Target: STAS/SEC14 domain-containing protein from Motiliproteus (the sequence may be one domain of it): MLMKLEQSSTGILGFLASGRLTDNDYKNFLIPAVKTAIDESGQVRLLFQLDGFRGWDIQAAWDDLIFGMEINRNVEKIAIVGDSRWEHWVARLVKALTHGEARHFSLDHVDDAWDWLED
Starting binder, a minibinder and the first reference: GYTREEIVEEIKEEMRAILKEKFGFTDEEIAAAPEEEEYDPELGMILLEFPVGNIRSAALILNNDGEWNTAIFVKNKKTGDLELLLQETAPAEQ

Structure prediction before any mutation:
Amino acid sequence: MLMKLEQSSTGILGFLASGRLTDNDYKNFLIPAVKTAIDESGQVRLLFQLDGFRGWDIQAAWDDLIFGMEINRNVEKIAIVGDSRWEHWVARLVKALTHGEARHFSLDHVDDAWDWLED
Amino acid sequence: GYTREEIVEEIKEEMRAILKEKFGFTDEEIAAAPEEEEYDPELGMILLEFPVGNIRSAALILNNDGEWNTAIFVKNKKTGDLELLLQETAPAEQ
């Protein structure tokens, strides 16, 4: 499941990711929201907070790879927030696939993640 | 089916062939380049990176339901271009 966080602002989008992310979560929620923000601002900075995150189905993993390629030049920073092994791996994959910076933050440092995205 | 070590070597050989045939690197340039591997057995995920010159080739390999699922892509560090080169599956050893 994906949900947009209330702290989102112009050019800085936050999302809460929980459970297994599906192809529908990407196609019908994440991708439209990020593309709209890129159309409005040219560049975006993203926060993903992972809470009870259980990974992807294979189709969702491919959609994430393809989406990362489409937006590669438009993403300046990505913050991954959480306390599990998943957050480290997601940050590592994002860093490999994008031009921008990617950082991992623990849940008790979520304010630092938002501050970093505002720099 | 392929063990983890066997699929990694197979994909590395495929990445080397791409660097040689598509991008024109010599055997010497490829042999001198670092190979990076990161593996998480709990998540069933392997990331391979093989940077040669301005080309960073990478493969994501996922174990799902008895199959290795692989995507190979390249990033041109000079232009920023990112290209998916192939997707393939292979049986995993259980």
């Amino acid at each position: 499941m994906l949900m947009k966080l209330e702290q989102s602002s112009t050019g800085i989008l936050g999302f809460l990711a929980s459970g297994r992310l599906t192809d529908n979560d990407y196609k019908n929620f994440l991708i439209p929201a990020v593309k709209t923000a890129i159309d409005e601002s040219g560049q975006v900075r993203l926060l993903f907070q992972l809470d009870g995150f259980r990974g992807w189905d294979i189709q969702a993993a491919w959609d994430d790879l393809i989406f990362g390629m489409e937006i590669n030049r438009n993403v300046e920073k990505i913050a991954i927030v959480g306390d599990s092994r998943w957050e480290h791996w997601v940050a590592r994959l994002v860093k490999a696939l994008t031009h921008g910076e990617a950082r991992h933050f623990s849940l008790d440092h979520v304010d630092d993640a938002w501050d970093w995205l505002e720099d | 089916g392929y063990t983890r070590e066997e699929i990694v070597e197979e994909i590395k050989e495929e990445m080397r062939a791409i660097l040689k045939e598509k991008f024109g690197f010599t055997d010497e340039e490829i042999a001198a380049a670092p190979e990076e591997e990161e593996y998480d057995p709990e998540l069933g995920m392997i990331l391979l990176e093989f940077p040669v010159g301005n080309i960073r080739s990478a493969a994501l390999i996922l174990n799902n339901d008895g199959e290795w699922n692989t995507a190979i892509f390249v990033k041109n560090k000079k232009t920023g271009d990112l290209e998916l080169l192939l997707q393939e599956t292979a049986p995993a050893e259980q």

Everything said here about structure and binding is a computed prediction; none of it has been measured in an assay.

### Mutant 1: position 43

The swap is lysine in place of Leu43, in a loop of the binder. The reference has no settled predicted pose, so what Leu43 touches is unknown.

Binding of this binder to the target, given lysine in place of Leu43, is predicted to drop. The reference stays. Lysine brings a positive charge where a nonpolar side chain was, which may be the cost, but the mutant has no reliable pose either.

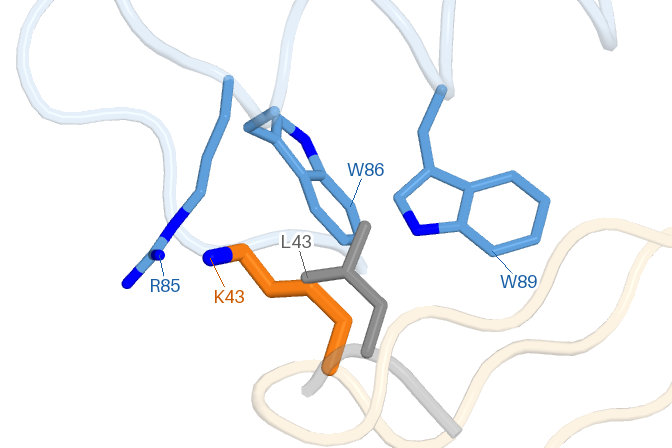
Lysine in place of Leu43, with the old side chain gray, the new one orange and target residues Arg85, Trp86 and Trp89 blue. Only one of the repeated predictions is pictured each time, with dashes for its possible hydrogen bonds; the text counts only contacts that most of the models share.

### Mutant 2: position 80

The swap is asparagine in place of Gly80, on the binder's fifth strand. Again, no trustworthy contacts are known for the old residue.

Predicted log, asparagine in place of Gly80 against the reference: equivalent. The reference is kept. Both residues are small and uncharged, which perhaps explains the small effect, though no dependable pose shows it.

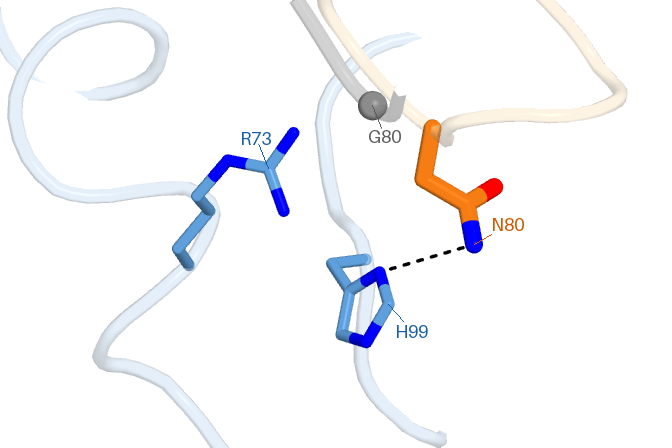
Asparagine in place of Gly80, with target residues Arg73 and His99.

### Mutant 3: positions 38, 62 and 73

Three swaps come together: arginine in place of Glu38 on strand 1, glutamate in place of Leu62 on strand 3, and methionine in place of Phe73 on strand 4. None of the old residues has a known partner on the target.

The binder bearing all three is modelled to engage the target less tightly than the reference does, so it is dropped. One swap reverses a charge, one adds a charge and one removes an aromatic ring. Any of them could be responsible, and the contacts remain unresolved.

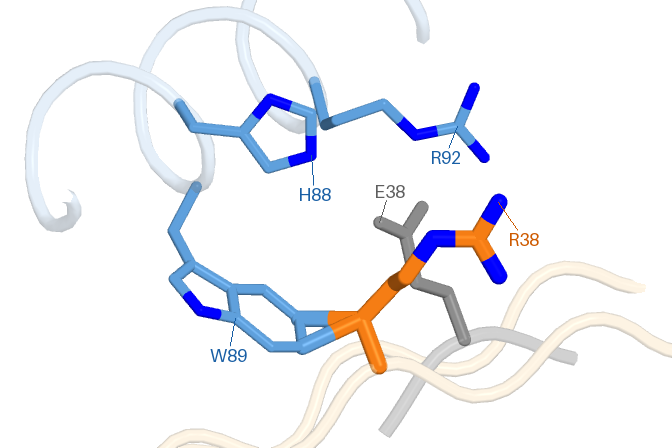
Arginine in place of Glu38, with target residues His88, Trp89 and Arg92.

### Mutant 4: positions 22, 47 and 70

Another trio: arginine in place of Lys22 on helix 1, glutamate in place of Leu47 on strand 2, and alanine in place of Thr70 on strand 4. The old contacts are still unknown.

Binding of this binder to the target, given these three swaps, is expected to drop, and the reference does not change. With three swaps at once and no reliable pose, the loss cannot be assigned to any one of them.

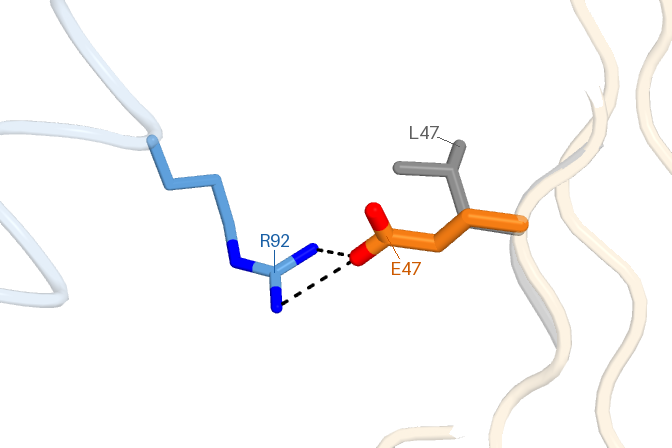
Glutamate in place of Leu47, the old binder laid onto the new pose, with target residue Arg92.

### Mutant 5: position 47

Now position 47 changes alone: tryptophan in place of Leu47, mid-sheet on strand 2. The leucine's contacts are unresolved.

Predicted log, tryptophan in place of Leu47 against the reference: better. This mutant becomes the reference. A confident pose appears, in which Trp47 lies against the target's Trp89, Arg92, Leu93 and Ala96. Its large aromatic surface probably suits this mostly nonpolar patch.

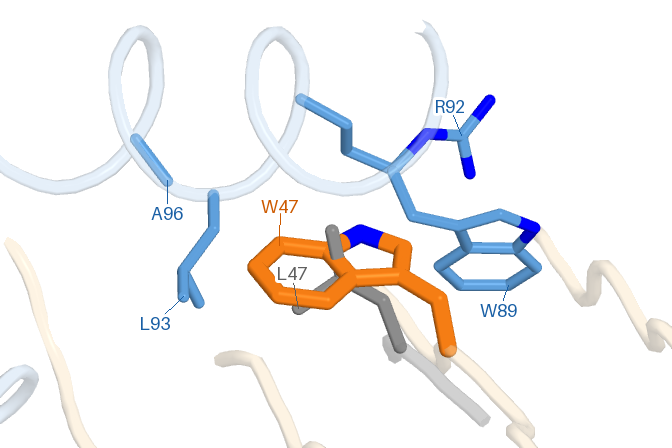
Tryptophan in place of Leu47, with target residues Trp89, Arg92, Leu93 and Ala96.

### Mutant 6: positions 64, 73 and 75

Three swaps: glutamate in place of Asn64 on strand 3, tryptophan in place of Phe73 and arginine in place of Lys75, both on strand 4. Asn64 rests on the target's Ile58, Phe73 on Leu65 and Met69, and Lys75 hydrogen-bonds to the backbone of Thr98.

The binder bearing all three is predicted to engage the target more tightly than the reference does, and it takes over as the reference. Glu64 adds a salt bridge with the target's Arg20, Trp73 also reaches Leu97, and Arg75 hydrogen-bonds to the backbone of Lys95 and Thr98 and to His99. Meanwhile the binder's Asp40 and Glu42 lose salt bridges with Arg85. The added contacts may outweigh those, but the swaps share the credit.

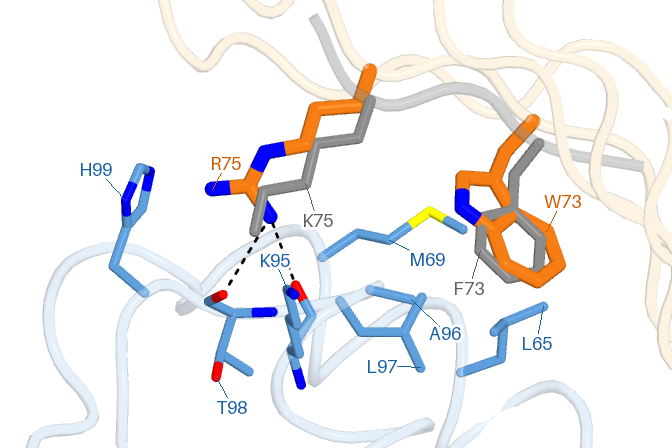
Tryptophan in place of Phe73 and arginine in place of Lys75, with target residues Leu65, Met69, Lys95, Ala96, Leu97, Thr98 and His99.

### Mutant 7: position 84

The swap is arginine in place of Leu84, on strand 5, where the leucine sits against the target's Ile66 and Met69.

Binding of this binder to the target, given arginine in place of Leu84, is predicted to drop a long way. The reference holds. The confident pose is lost too, probably because a charged side chain is a poor partner for two nonpolar ones.

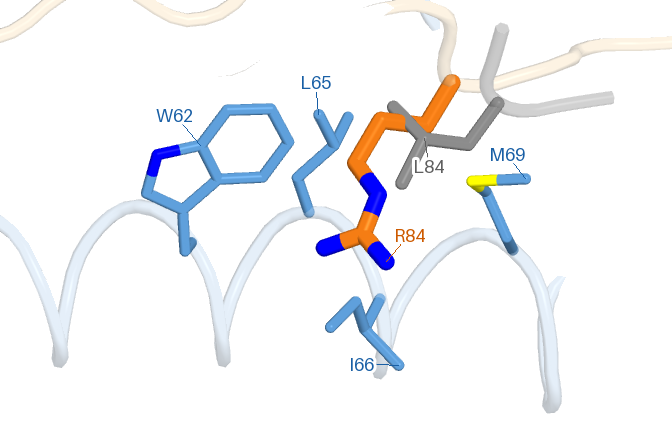
Arginine in place of Leu84, with target residues Trp62, Leu65, Ile66 and Met69.

### Mutant 8: positions 40, 73 and 82

Three swaps: leucine in place of Asp40 on strand 1, tyrosine in place of Trp73 on strand 4, and arginine in place of Leu82 on strand 5. Asp40 hydrogen-bonds to the target's Trp89 and lies against it, Trp73 covers Leu65, Met69 and Leu97, and Leu82 meets Met69, Asn72 and Leu97.

Predicted log, these three swaps against the reference: far worse. The reference remains, and the mutant has no dependable pose. A charge at position 82, facing largely nonpolar neighbours, is one plausible cause, but the swaps cannot be separated.

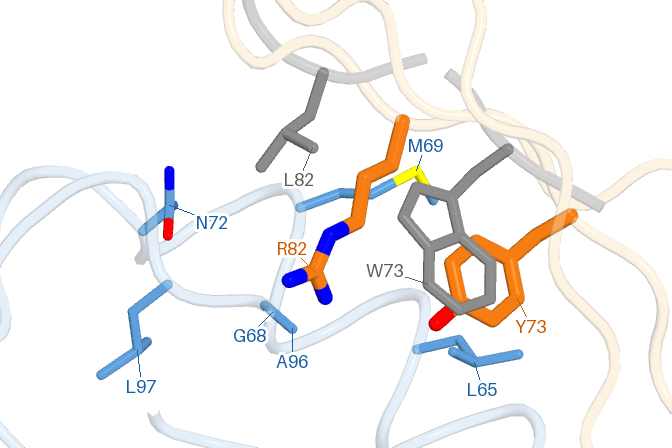
Arginine in place of Leu82 and tyrosine in place of Trp73, with target residues Leu65, Gly68, Met69, Asn72, Ala96 and Leu97.

### Mutant 9: position 36

The swap is proline in place of Glu36, on strand 1. The glutamate has no lasting contact with the target.

The binder bearing proline in place of Glu36 is modelled to engage the target far less tightly than the reference does, so the reference carries on. No reliable pose survives. Proline removes a negative charge and lacks the backbone hydrogen that strands use for pairing, so damage to the binder's own strand is a fair guess.

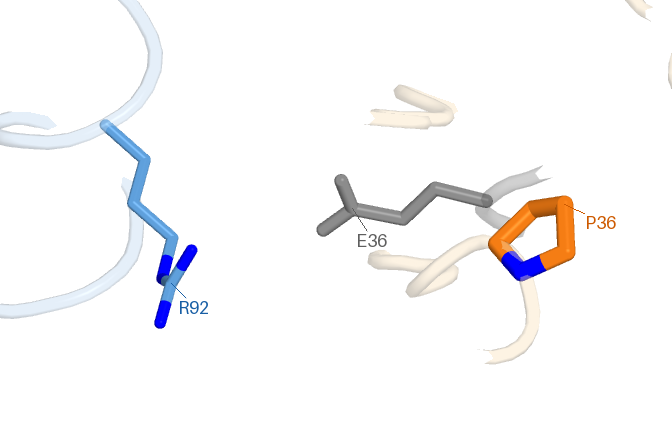
Proline in place of Glu36, with target residue Arg92.

### Mutant 10: position 47 again

The swap is leucine in place of Trp47. The tryptophan covers the target's Trp89, Arg92, Leu93 and Ala96.

Binding of this binder to the target, given leucine in place of Trp47, is expected to drop, and the reference keeps its tryptophan. Leu47 reaches only Trp89 and Arg92. Salt bridges appear from the binder's Asp40 and Glu42 to Arg85 and from Glu49 to Arg92, while Arg75 loses His99. The smaller side chain's lost coverage probably matters more than the added charge pairs.

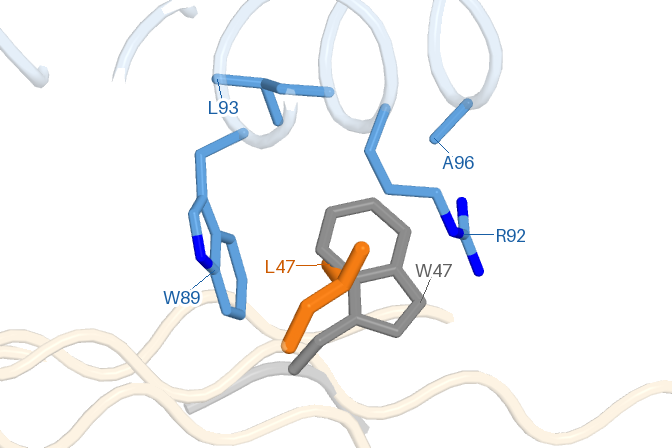
Leucine in place of Trp47, with target residues Trp89, Arg92, Leu93 and Ala96.

### Mutant 11: position 79

The swap is tryptophan in place of Thr79, in a loop. The threonine's backbone hydrogen-bonds to the target's Arg73.

Predicted log, tryptophan in place of Thr79 against the reference: worse. The reference stands. The backbone hydrogen bond is still there and the new ring finds no partner on the target, so the contacts do not explain the loss.

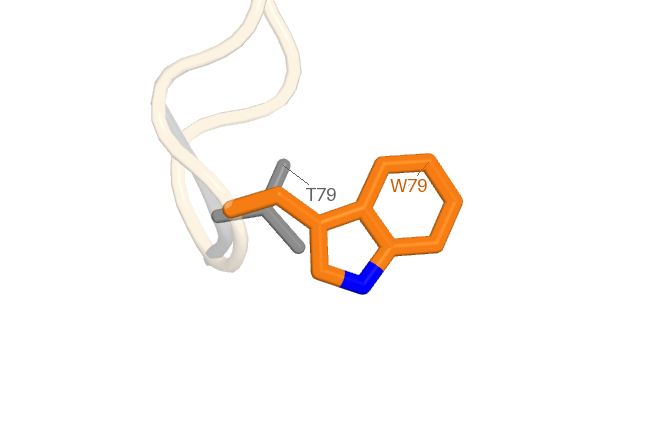
Tryptophan in place of Thr79, with no target residue close enough to be drawn.

### Mutant 12: position 45

The swap is isoleucine in place of Met45, on strand 2. The methionine lies against the target's Trp86 and Trp89.

The binder bearing isoleucine in place of Met45 is predicted to engage the target more tightly than the reference does, and it becomes the reference. Ile45 keeps both tryptophans. Elsewhere Glu42 pairs with Arg85, Glu49 with Arg92, and Leu60 meets Trp62. These gains may contribute, since the contacts at position 45 itself are unchanged.

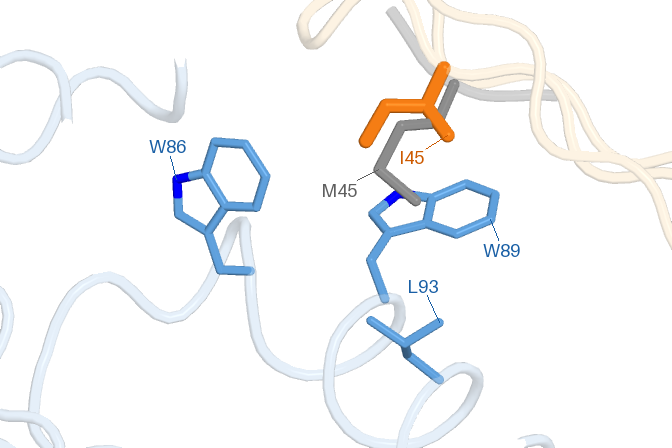
Isoleucine in place of Met45, with target residues Trp86, Trp89 and Leu93.

### Mutant 13: position 62

The swap is alanine in place of Leu62, on strand 3. The leucine fills space against the target's Ile58 and Trp62.

Binding of this binder to the target, given alanine in place of Leu62, is predicted to drop. The reference is unchanged. Ala62 only grazes Ile58, and the binder's Gln87 lets go of Trp62, although Asn69 now meets that tryptophan and Arg75 bonds to the backbone of Thr98. Alanine is probably too small here.

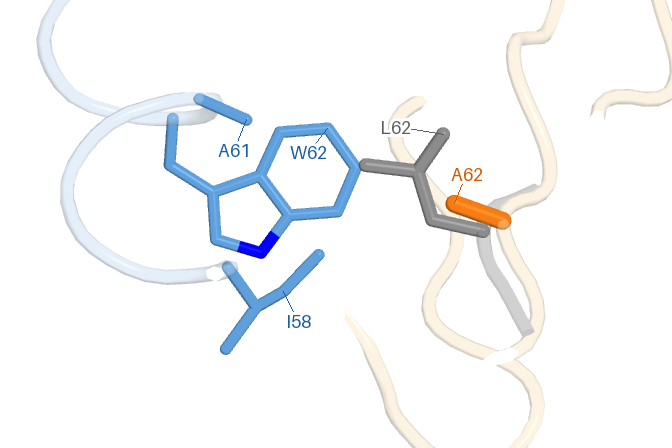
Alanine in place of Leu62, with target residues Ile58, Ala61 and Trp62.

### Mutant 14: position 45 again

The swap is glutamate in place of Ile45, which rests on the target's Trp86 and Trp89.

Predicted log, glutamate in place of Ile45 against the reference: far worse. The isoleucine stays in the reference. The mutant has no trustworthy pose, and a negative charge is likely a bad match for two aromatic neighbours.

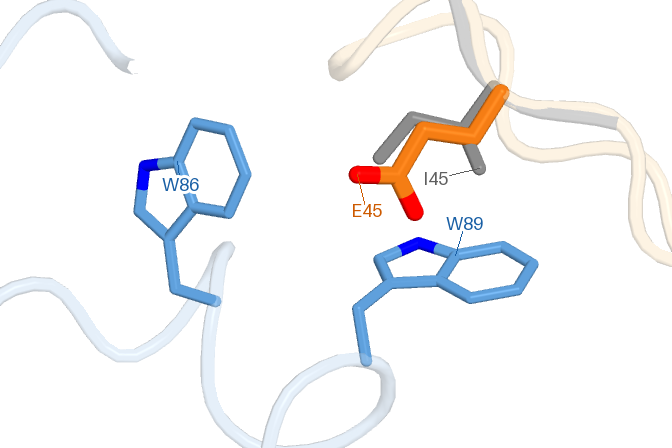
Glutamate in place of Ile45, the mutant laid onto the earlier design's pose, with target residues Trp86 and Trp89.

### Mutant 15: position 69

The swap is isoleucine in place of Asn69, on strand 4. The asparagine touches the target's Ile58.

The binder bearing isoleucine in place of Asn69 is modelled to engage the target less tightly than the reference does, and it is set aside. Ile69 actually gains Trp62, and new polar contacts form elsewhere, including Asp40 with Arg85. But Glu36 loses a salt bridge with Arg92, Glu38 loses His88 and Leu60 loses Trp62. Those losses may matter, though the contacts give no clear verdict.

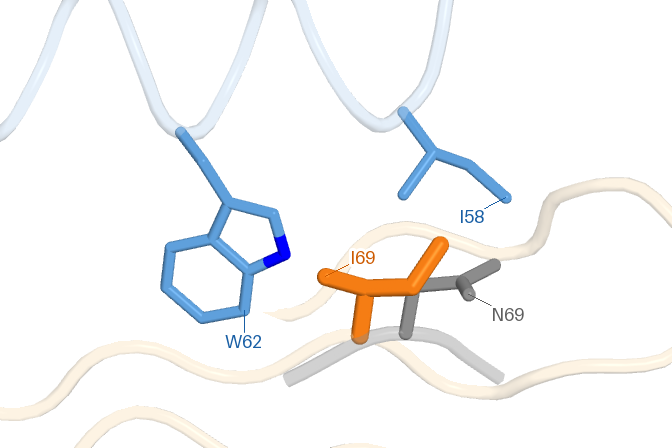
Isoleucine in place of Asn69, with target residues Ile58 and Trp62.

### Mutant 16: position 38

The swap is threonine in place of Glu38, on strand 1. The glutamate hydrogen-bonds to the target's His88, lies against His88 and Trp89, and forms a salt bridge with Arg92.

Binding of this binder to the target, given threonine in place of Glu38, is expected to drop steeply. The reference retains Glu38. Thr38 still touches Trp89 and hydrogen-bonds to Arg92, but loses His88 and the salt bridge. Some contacts of Trp47, Arg75 and Leu84 go as well. The missing negative charge is the likeliest reason.

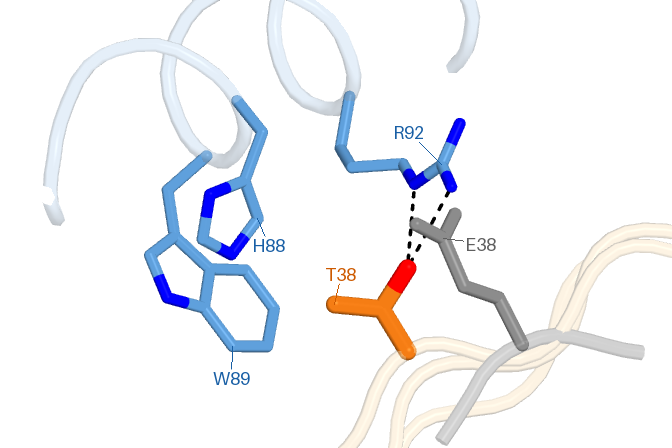
Threonine in place of Glu38, with target residues His88, Trp89 and Arg92.

### Mutant 17: position 73

The swap is isoleucine in place of Trp73, on strand 4. The tryptophan covers the target's Leu65, Met69 and Leu97.

Predicted log, isoleucine in place of Trp73 against the reference: worse. The reference does not move. Ile73 meets Ala96 and Leu97 but gives up Leu65 and Met69. Asp40 gains Arg85, while Glu49 loses Arg92 and Leu60 loses Trp62. Isoleucine's smaller surface probably accounts for part of the loss.

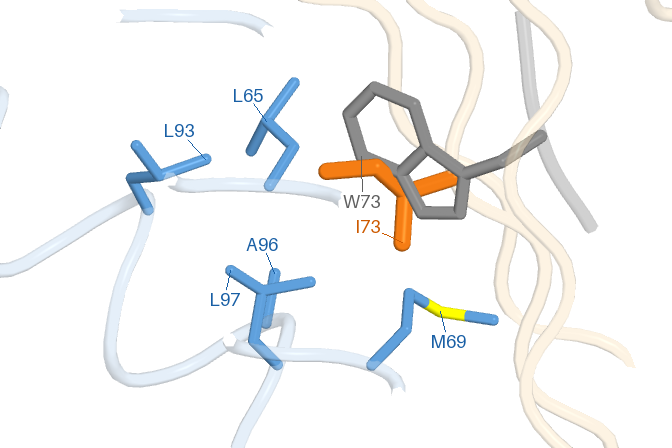
Isoleucine in place of Trp73, with target residues Leu65, Met69, Leu93, Ala96 and Leu97.

### Mutant 18: position 81

The swap is tyrosine in place of Asp81, on strand 5. The aspartate forms a salt bridge with the target's Arg73.

The binder bearing tyrosine in place of Asp81 is predicted to engage the target more tightly than the reference does, and it replaces the reference. Tyr81 has no lasting contact of its own. Asp40 regains Arg85 and Arg75 bonds to the backbone of Thr98, but why losing a salt bridge should help is not clear from the contacts.

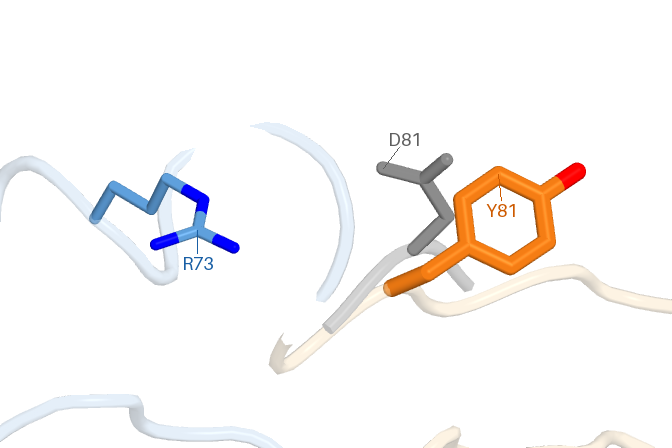
Tyrosine in place of Asp81, with target residue Arg73.

### The best design

This last mutant is the overall best, predicted to bind far better than the starting design. It carries Ile45, Trp47, Glu64, Trp73, Arg75 and Tyr81.

Final binder: GYTREEIVEEIKEEMRAILKEKFGFTDEEIAAAPEEEEYDPELGIIWLEFPVGNIRSAALILNEDGEWNTAIWVRNKKTGYLELLLQETAPAEQ

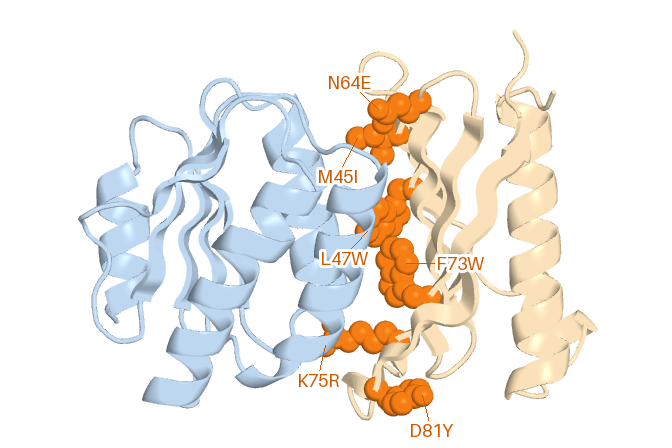
The whole final complex, target pale blue and binder pale orange, with the side chains that differ from the start as orange spheres.

### What this target wants from a binder

The predictions favor a nonpolar face edged with negative charge. At position 47 they favor tryptophan over leucine, spread across the target's Trp89, Arg92, Leu93 and Ala96. Position 45 favors isoleucine over methionine against Trp86 and Trp89, and glutamate there is heavily penalized. Leucine suits position 62, where alanine is too small, and position 84, where arginine fails badly. Leu82 probably belongs with them, but it was tested only alongside other swaps.

Position 73 favors tryptophan over isoleucine. Its advantage over phenylalanine is less certain, because that swap arrived together with Glu64 and Arg75, whose separate worth is also unknown.

At the edge, Glu38 looks essential: threonine costs a great deal, and arginine appeared in a losing trio. Asp40, Glu42 and Glu49 can pair with the target's Arg85 or Arg92, but such pairs also appear in weaker mutants, so they do not make up for a poor nonpolar fit.

The predictions advise against charge in the nonpolar core, lysine at position 43, proline at position 36, and extra bulk at position 79. They also favor asparagine over isoleucine at position 69 and tyrosine over aspartate at position 81, without clear reasons from the contacts. Position 80 accepts glycine or asparagine equally.